Shaping a nanobody against a cupin domain

A tryptophan sits on one strand of our target, a cupin type-2 domain-containing protein from Bacteroidota, amid glutamates, lysines and aliphatic side chains. Every structure and outcome here comes from computation, with nothing measured at the bench.

The target: MNFKDIHTNEKDLETKILFTPNDGKAIAIRLANQAILKEHITTVPAFLICISGETLYEDEQGKSILLKNGDFTSIEPNVKHWLKAISESHLLLLK

The starting nanobody: DVQLQASGGGSVQAGGSLRLSCVASQNITTFITLGWYRQVPGSQRERVALIFSGYINYAGSVEGRFTISRDNAKNSIYLQMNNLKPEDSAVYYCRAFNGNQYWGQGTQVTVSS

Predicted starting complex, target first:
């Protein structure tokens, strides 16, 4: 899912709630080219946004997403997941 | 269209071994992730072993007993399963990912005590 694709484009101002954090944290993540964020869980729902670069998100239940500029995904609590930067990436995590 | 053909399942006694094979219809070097998942009826599919960018990722329950490998010349990936346990009984699916997901039809593994 990409930010540019979530609106109907019928009005000059359109808003959509994508995620309501439980913890109220916004975390900036930088992954160097080819870097791996090793397998981890979150105990609360989280929302991951790719700001720049190209990063693989995968989880143990078979979800896989190649995140590019403006792409986002939810992260299910207590499901093991990992990230692999295909190129240097900057991501935003909301939880 | 990518097709994946999984084989090598069967019935085995606990402590035994099986080797699963998966042959792709296309060059497997074009995929970001290759590997195996398994599913027991009524349960969620779970990751068993994955290869991505020279890294291998195993489920904790199979680490040390299972070995994933690939043969690029044969467009194949393999899962060597040693010291099999009844809890390893499942349908095993091979999977390839390149931005799209491709799944094999599965092969049944049954481990009797």
């Amino acid at each position: 899912m990409n930010f540019k694709d979530i609106h109907t484009n019928e009005k000059d101002l359109e808003t959509k709630i994508l995620f309501t954090p439980n913890d109220g944290k916004a975390i900036a993540i930088r992954l160097a080219n080819q870097a791996i964020l090793k397998e981890h869980i979150t105990t609360v729902p989280a929302f991951l946004i790719c700001i720049s670069g190209e990063t693989l998100y995968e989880d143990e239940q078979g979800k896989s997403i190649l995140l590019k500029n403006g792409d986002f995904t939810s992260i299910e609590p207590n499901v093991k997941h990992w990230l692999k930067a295909i190129s240097e990436s900057h991501l935003l995590l909301l939880k | 269209d990518v097709q994946l053909q999984a084989s090598g399942g069967g019935s085995v006694q606990a402590g035994g071994s099986l080797r699963l094979s998966c042959v792709a219809s296309q060059n497997i070097t074009t995929f970001i992730t290759l590997g195996w998942y398994r599913q027991v009826p009524g349960s969620q599919r779970e990751r068993v072993a994955l290869i991505f960018s020279g890294y291998i990722n195993y489920a904790g329950s199979v680490e040390g007993r299972f070995t994933i490998s690939r043969d690029n010349a044969k467009n194949s990936i393999y899962l060597q399963m040693n010291n099999l346990k009844p809890e390893d009984s499942a349908v095993y699916y091979c999977r390839a990912f390149n931005g799209n997901q491709y799944w094999g039809q599965g092969t049944q593994v049954t481990v009797s005590s």

Numbering runs sequentially along each chain, with no antibody scheme, and every swap is in the binder. Initially, its CDR1 meets target Leu66 and Glu58, CDR2 covers Trp82 and Lys84, and CDR3 reaches Ser64 and its neighbours. Framework Arg47 pairs with target Glu39 and Glu60.

Do S53H, Y55A and F97L together tighten predicted binding? No, it is far weaker, and no reliable pose emerges. Originally, binder Ser53 rests on target Lys84, Tyr55 on Ile36, and Phe97 on Leu56, Ser64, Ile65 and Leu66. Smaller side chains may cover less surface, but we cannot blame any single swap.

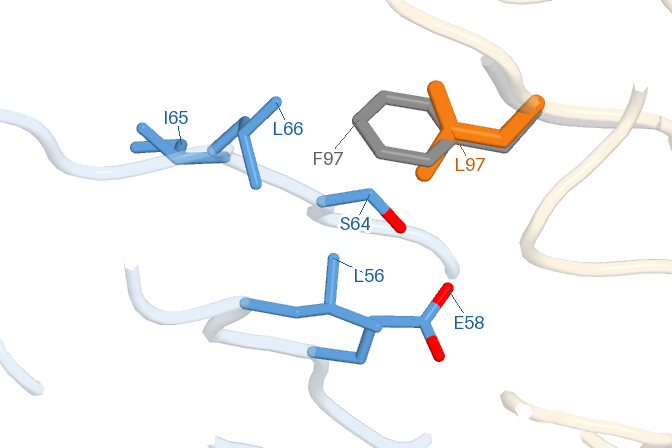
F97L overlaid on the earlier pose near target Leu56, Ser64, Ile65 and Leu66, with the old side chain gray, the new orange and target residues blue. Each close-up shows one of several predicted models, with close polar atoms joined by dashes; the text counts only contacts that most of the models share.

What is the verdict on Y55D: tighter, looser or the same? Tighter, by prediction. In CDR2, aspartate keeps the tyrosine's contact with target Ile36 and adds a salt bridge to Lys84, a plausible source of the gain. Binder Gln44 also meets target Gln61, and Arg95 bonds to Gly62's backbone. This becomes the running best.

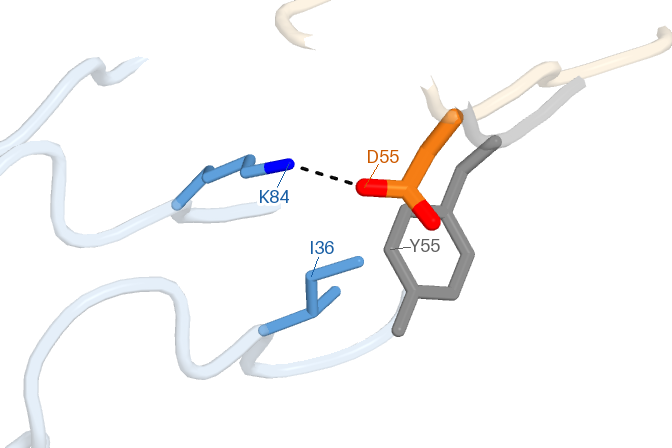
Y55D beside target Ile36 and Lys84.

Would T33N be expected to raise or lower binding? Lower it sharply, with no dependable pose. The CDR1 threonine packs against target Glu58 and hydrogen-bonds to it. Asparagine can donate such bonds too, but its longer reach may not fit.

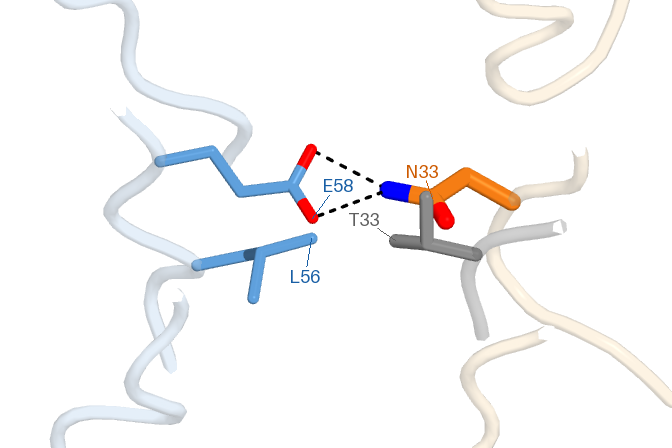
T33N near target Leu56 and Glu58.

Is Y58F predicted to bind more tightly than the running best? No, predicted binding is essentially unchanged. Either ring in CDR2 only grazes target Glu39, so the hydroxyl seems dispensable. Tyrosine stays.

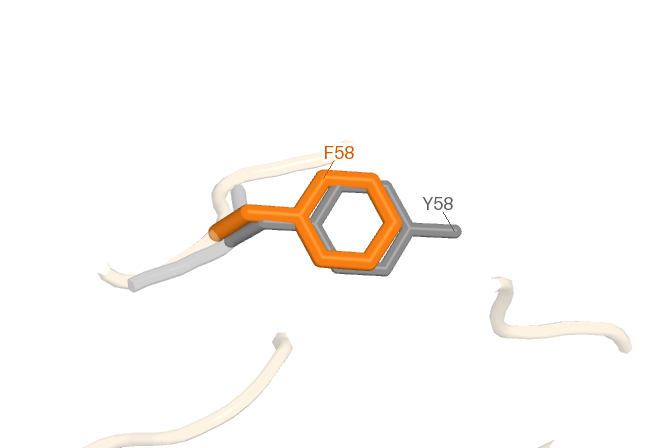
Y58F, with no target residue close enough to draw.

How do T33R, N57F and R95N fare together? They are predicted far looser, without a trustworthy pose. In the running best, binder Thr33 bonds to target Glu58 and Asn57 leans on Trp82, while Arg95 forms a salt bridge with Glu58 and bonds to Gly62 and Ser64. Disrupting that polar network is a likely cause, though the swaps' effects are entangled.

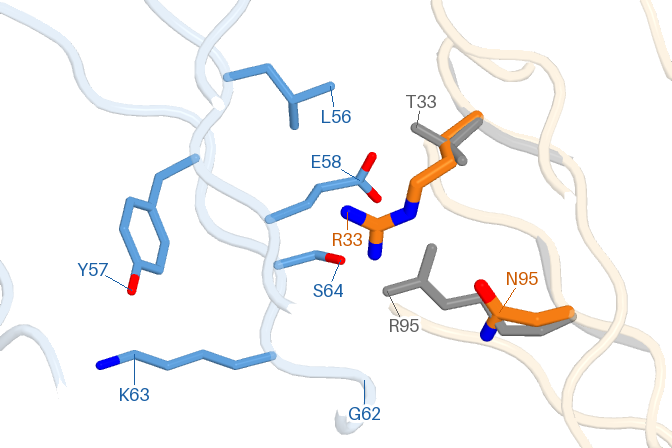
T33R and R95N overlaid on the earlier pose near target Glu58, Gly62 and Ser64.

Is Q101R predicted to raise or lower binding? Neither, most likely. This CDR3 position trades a hydrogen bond to target Gly62's backbone for packing on Ser64, and binder Ile32 picks up target Leu56. The exchange looks even, and the swap is dropped.

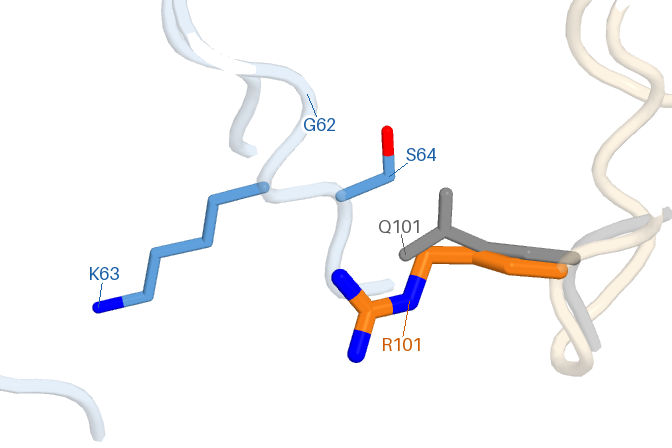
Q101R beside target Gly62 and Ser64.

Is R95T modelled as a tighter binder? No, it is predicted much weaker, and its placement is uncertain. Threonine is uncharged and probably too short to span target Glu58, Gly62 and Ser64 as the arginine does.

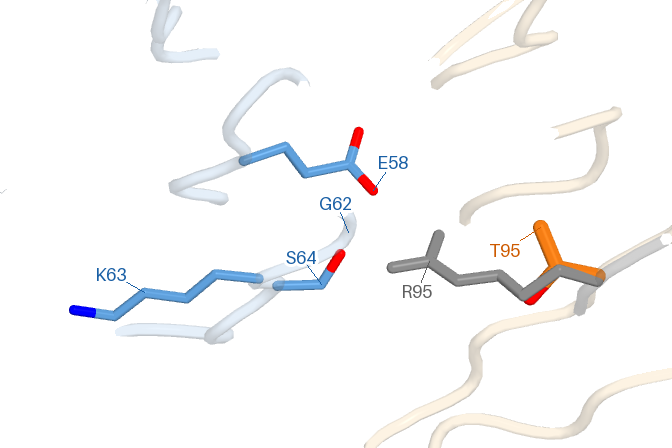
R95T overlaid on the earlier pose near target Glu58, Gly62 and Ser64.

Tighter, looser or the same with I32L, T33H and N57F? Much looser in the model, which finds no convincing pose. Binder Ile32, Thr33 and Asn57 had met target Leu66, Glu58 and Trp82, respectively. The new rings may crowd the interface, but this step isolates neither.

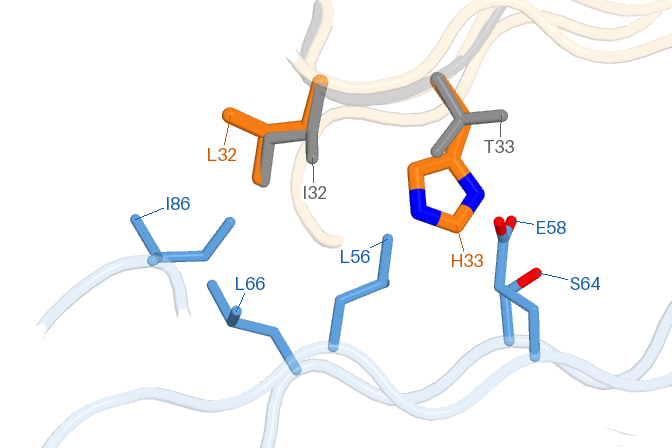
I32L and T33H overlaid on the earlier pose near target Leu56, Glu58 and Leu66.

Which way would R95N alone move predicted binding? Far down, again without a reliable pose. Asparagine is polar but lacks the arginine's charge and reach toward target Glu58, Gly62 and Ser64. This swap could suffice to explain the earlier triple that included it.

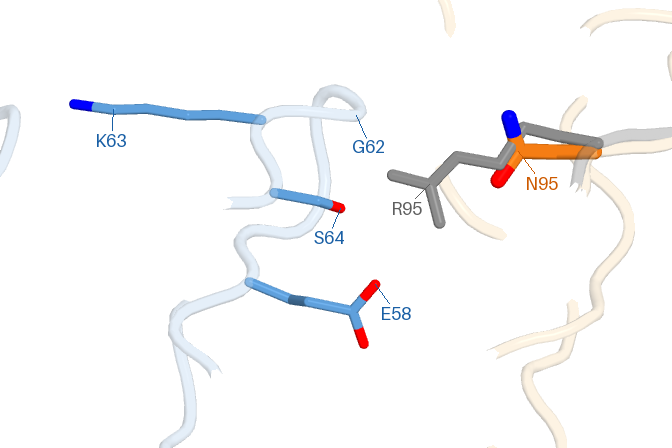
R95N overlaid on the earlier pose near target Glu58, Gly62 and Ser64.

Does N57R tighten computed binding? No, it is predicted far weaker, and no pose is credible. The compact asparagine in CDR2 lies against target Trp82. Arginine can favor aromatic rings and nearby glutamates, but here it may simply lack room.

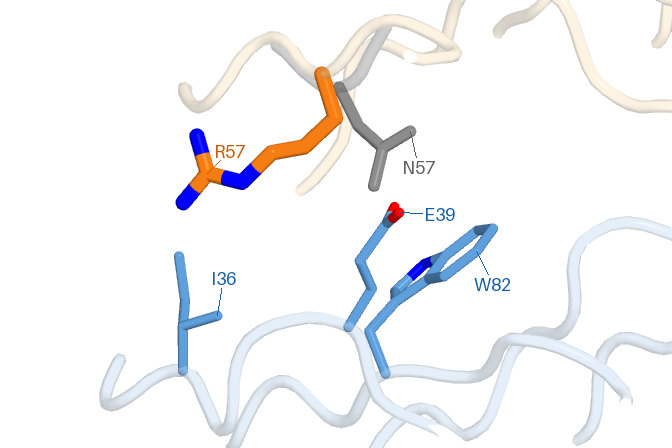
N57R overlaid on the earlier pose near target Ile36, Glu39 and Trp82.

What is the call on Q101G? Tighter, as computed. Glycine gives up the bond to target Gly62 and makes no lasting contact, and binder Arg95 loses its salt bridge to target Glu58. Yet binder Tyr37 now bonds to target Asp59's backbone, and Ile32 reaches Leu56. Removing the side chain perhaps lets the nanobody settle differently. The swap joins Y55D in the running best.

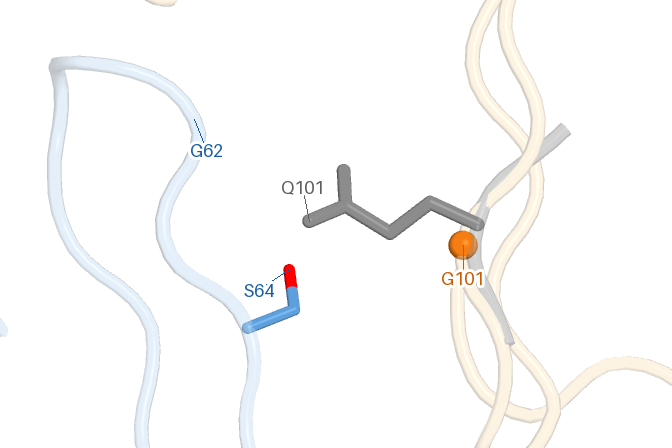
Q101G near target Gly62 and Ser64.

Would I32Y be expected to raise or lower binding? It would likely leave it unchanged. In CDR1, tyrosine keeps the isoleucine's contacts with target Leu56 and Leu66 and extends to Ile86. That extra reach brings no clear benefit, so the running best stands.

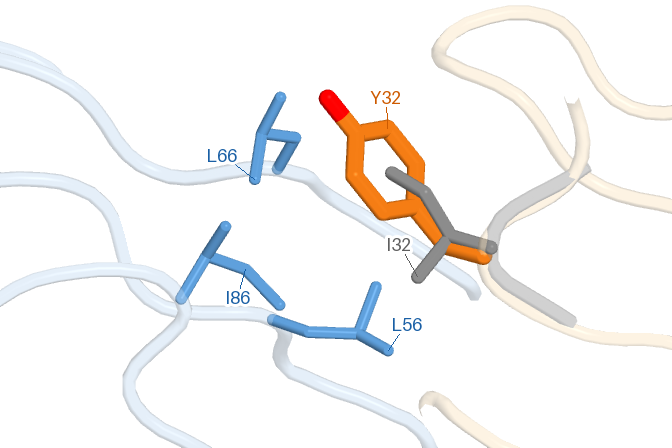
I32Y beside target Leu56, Leu66 and Ile86.

Are T33H, F52M and F97W expected to give a tighter binder? No, a far weaker one is predicted, with no settled pose. Beforehand, binder Thr33 bonds to target Glu58, Phe52 covers Leu56, Trp82 and Lys84, and Phe97 spans Leu56 and Ser64 through Leu66. Added bulk at 33 or 97 is suspect but untested in isolation.

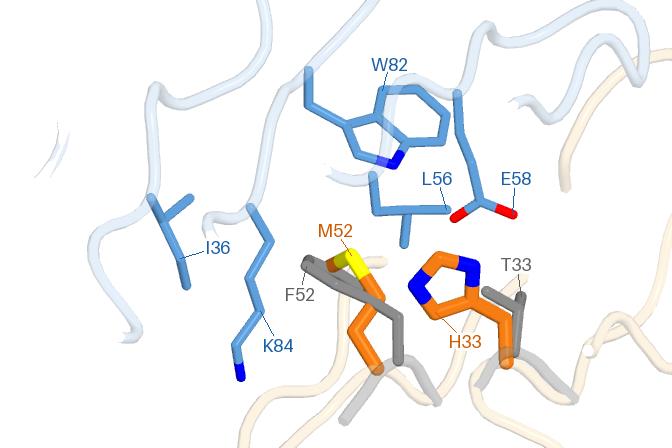
F52M and T33H overlaid on the earlier pose near target Leu56, Glu58, Trp82 and Lys84.

And the verdict on I32Y, T33S and F52L together? Tighter, the model says, and all are carried forward. Binder Ser33 keeps the hydrogen bond to target Glu58 with less packing, while Tyr32 leaves Leu56 and covers Leu66 and Ile86. Leu52 gives up Leu56 and Trp82 but stays on target Lys84, bonding to it through the backbone as binder Ser53 lets go. Since I32Y alone is neutral, the gain presumably needs at least one of the smaller side chains.

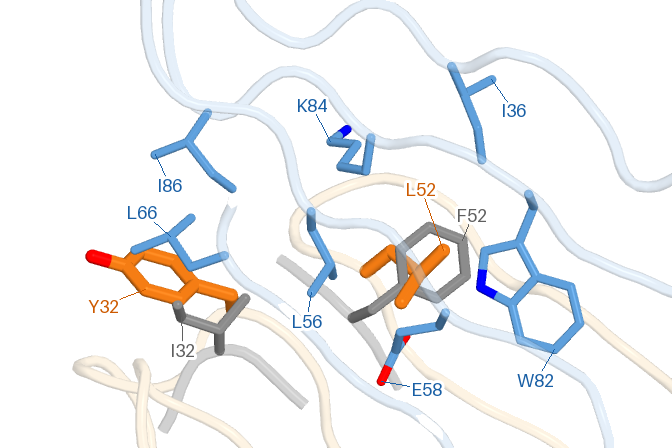
F52L and I32Y near target Leu56, Leu66, Trp82, Lys84 and Ile86.

Does G54P raise or lower predicted binding? Neither. Like glycine, proline at this CDR2 position merely brushes target Lys84. Binder Ser53 regains a backbone bond to that lysine while Asp55 loses its salt bridge, which may balance out. Glycine stays.

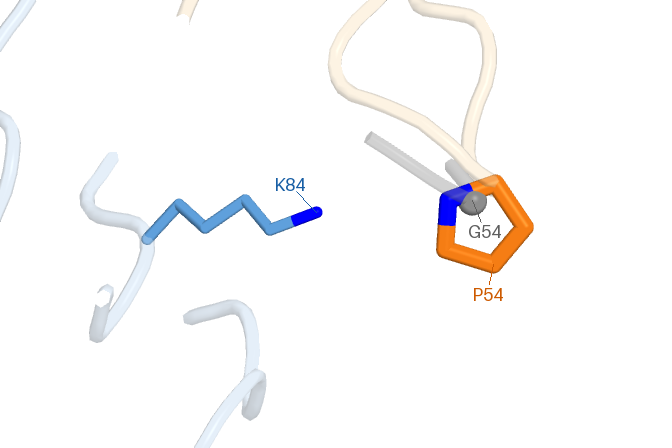
G54P near target Lys84.

Is R95P expected to bind more tightly? No, far more weakly in the prediction. Proline cannot supply the arginine's hydrogen bonds to target Gly62 and Ser64 and holds no steady contact. Binder Tyr37 gains target Glu60, but Asp55 loses its bridge to Lys84 and Asn57 leaves Trp82. Arginine evidently matters even without its Glu58 salt bridge.

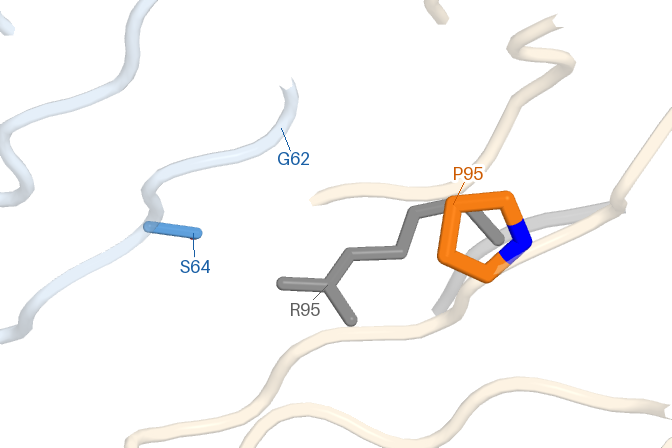
R95P near target Gly62 and Ser64.

Is G54W tighter, looser or the same? Much looser, as modelled. Where glycine hardly touches, tryptophan packs on target Ile36, Trp82 and Lys84, and binder Tyr32, Arg47 and Ser53 gain contacts too. However, binder Asp55's salt bridge and Asn57's contact with target Trp82 disappear. The large ring may displace neighbours that fit better.

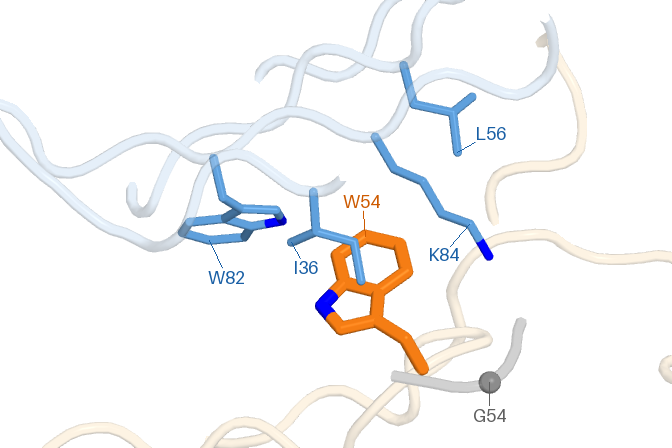
G54W beside target Ile36, Trp82 and Lys84.

Would Y58E be expected to raise or lower binding? Lower it greatly. The tyrosine only skims target Glu39, and the glutamate makes no stable contact. Binder Tyr37 loses its bond to target Asp59, and Asn57 parts from Trp82. Since phenylalanine is tolerated, either repulsion from Glu39 or the loss of a supporting ring could be responsible.

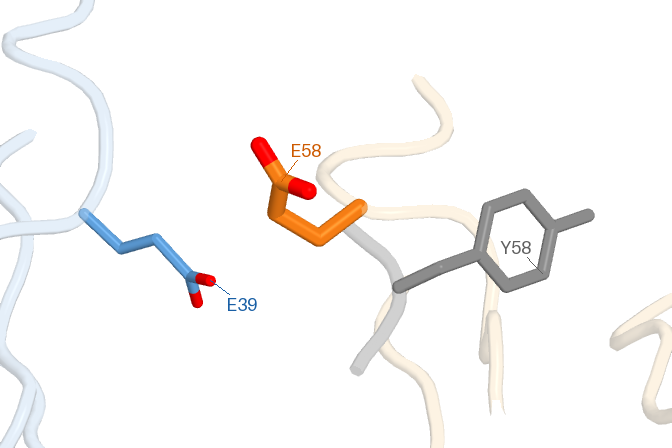
Y58E near target Glu39.

The best design overall carries I32Y, T33S, F52L, Y55D and Q101G. It is predicted to bind far better than the start, with a confidently modelled interface.

Its sequence: DVQLQASGGGSVQAGGSLRLSCVASQNITTFYSLGWYRQVPGSQRERVALILSGDINYAGSVEGRFTISRDNAKNSIYLQMNNLKPEDSAVYYCRAFNGNGYWGQGTQVTVSS

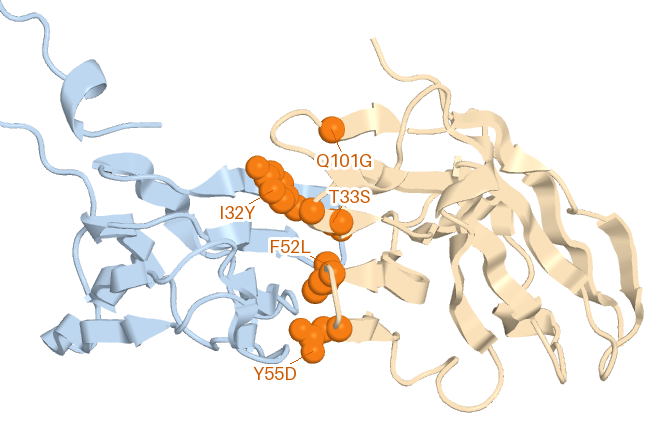
The final complex, with the target pale blue, the binder pale orange and changed side chains as orange spheres.

So what does this target want? The predictions favor arginine at binder position 95, bonding to target Gly62 and Ser64, and a small hydroxyl side chain at 33 for Glu58. They favor aspartate at 55 near target Lys84, compact asparagine at 57 against Trp82, and glycine at 101. Leucine at 52 suits Lys84, at least alongside Ser33 and Tyr32. Binder Phe97 and either isoleucine or tyrosine at 32 cover the hydrophobic patch around target Leu66.

Never varied, binder Tyr37, Arg47 and Leu50 also carry the modelled interface, meeting target Asp59, Glu39 and Trp82, respectively. The predictions argue against shortening Arg95, enlarging 33 or 57, placing tryptophan at 54, or exchanging the ring at binder 58 for an acid.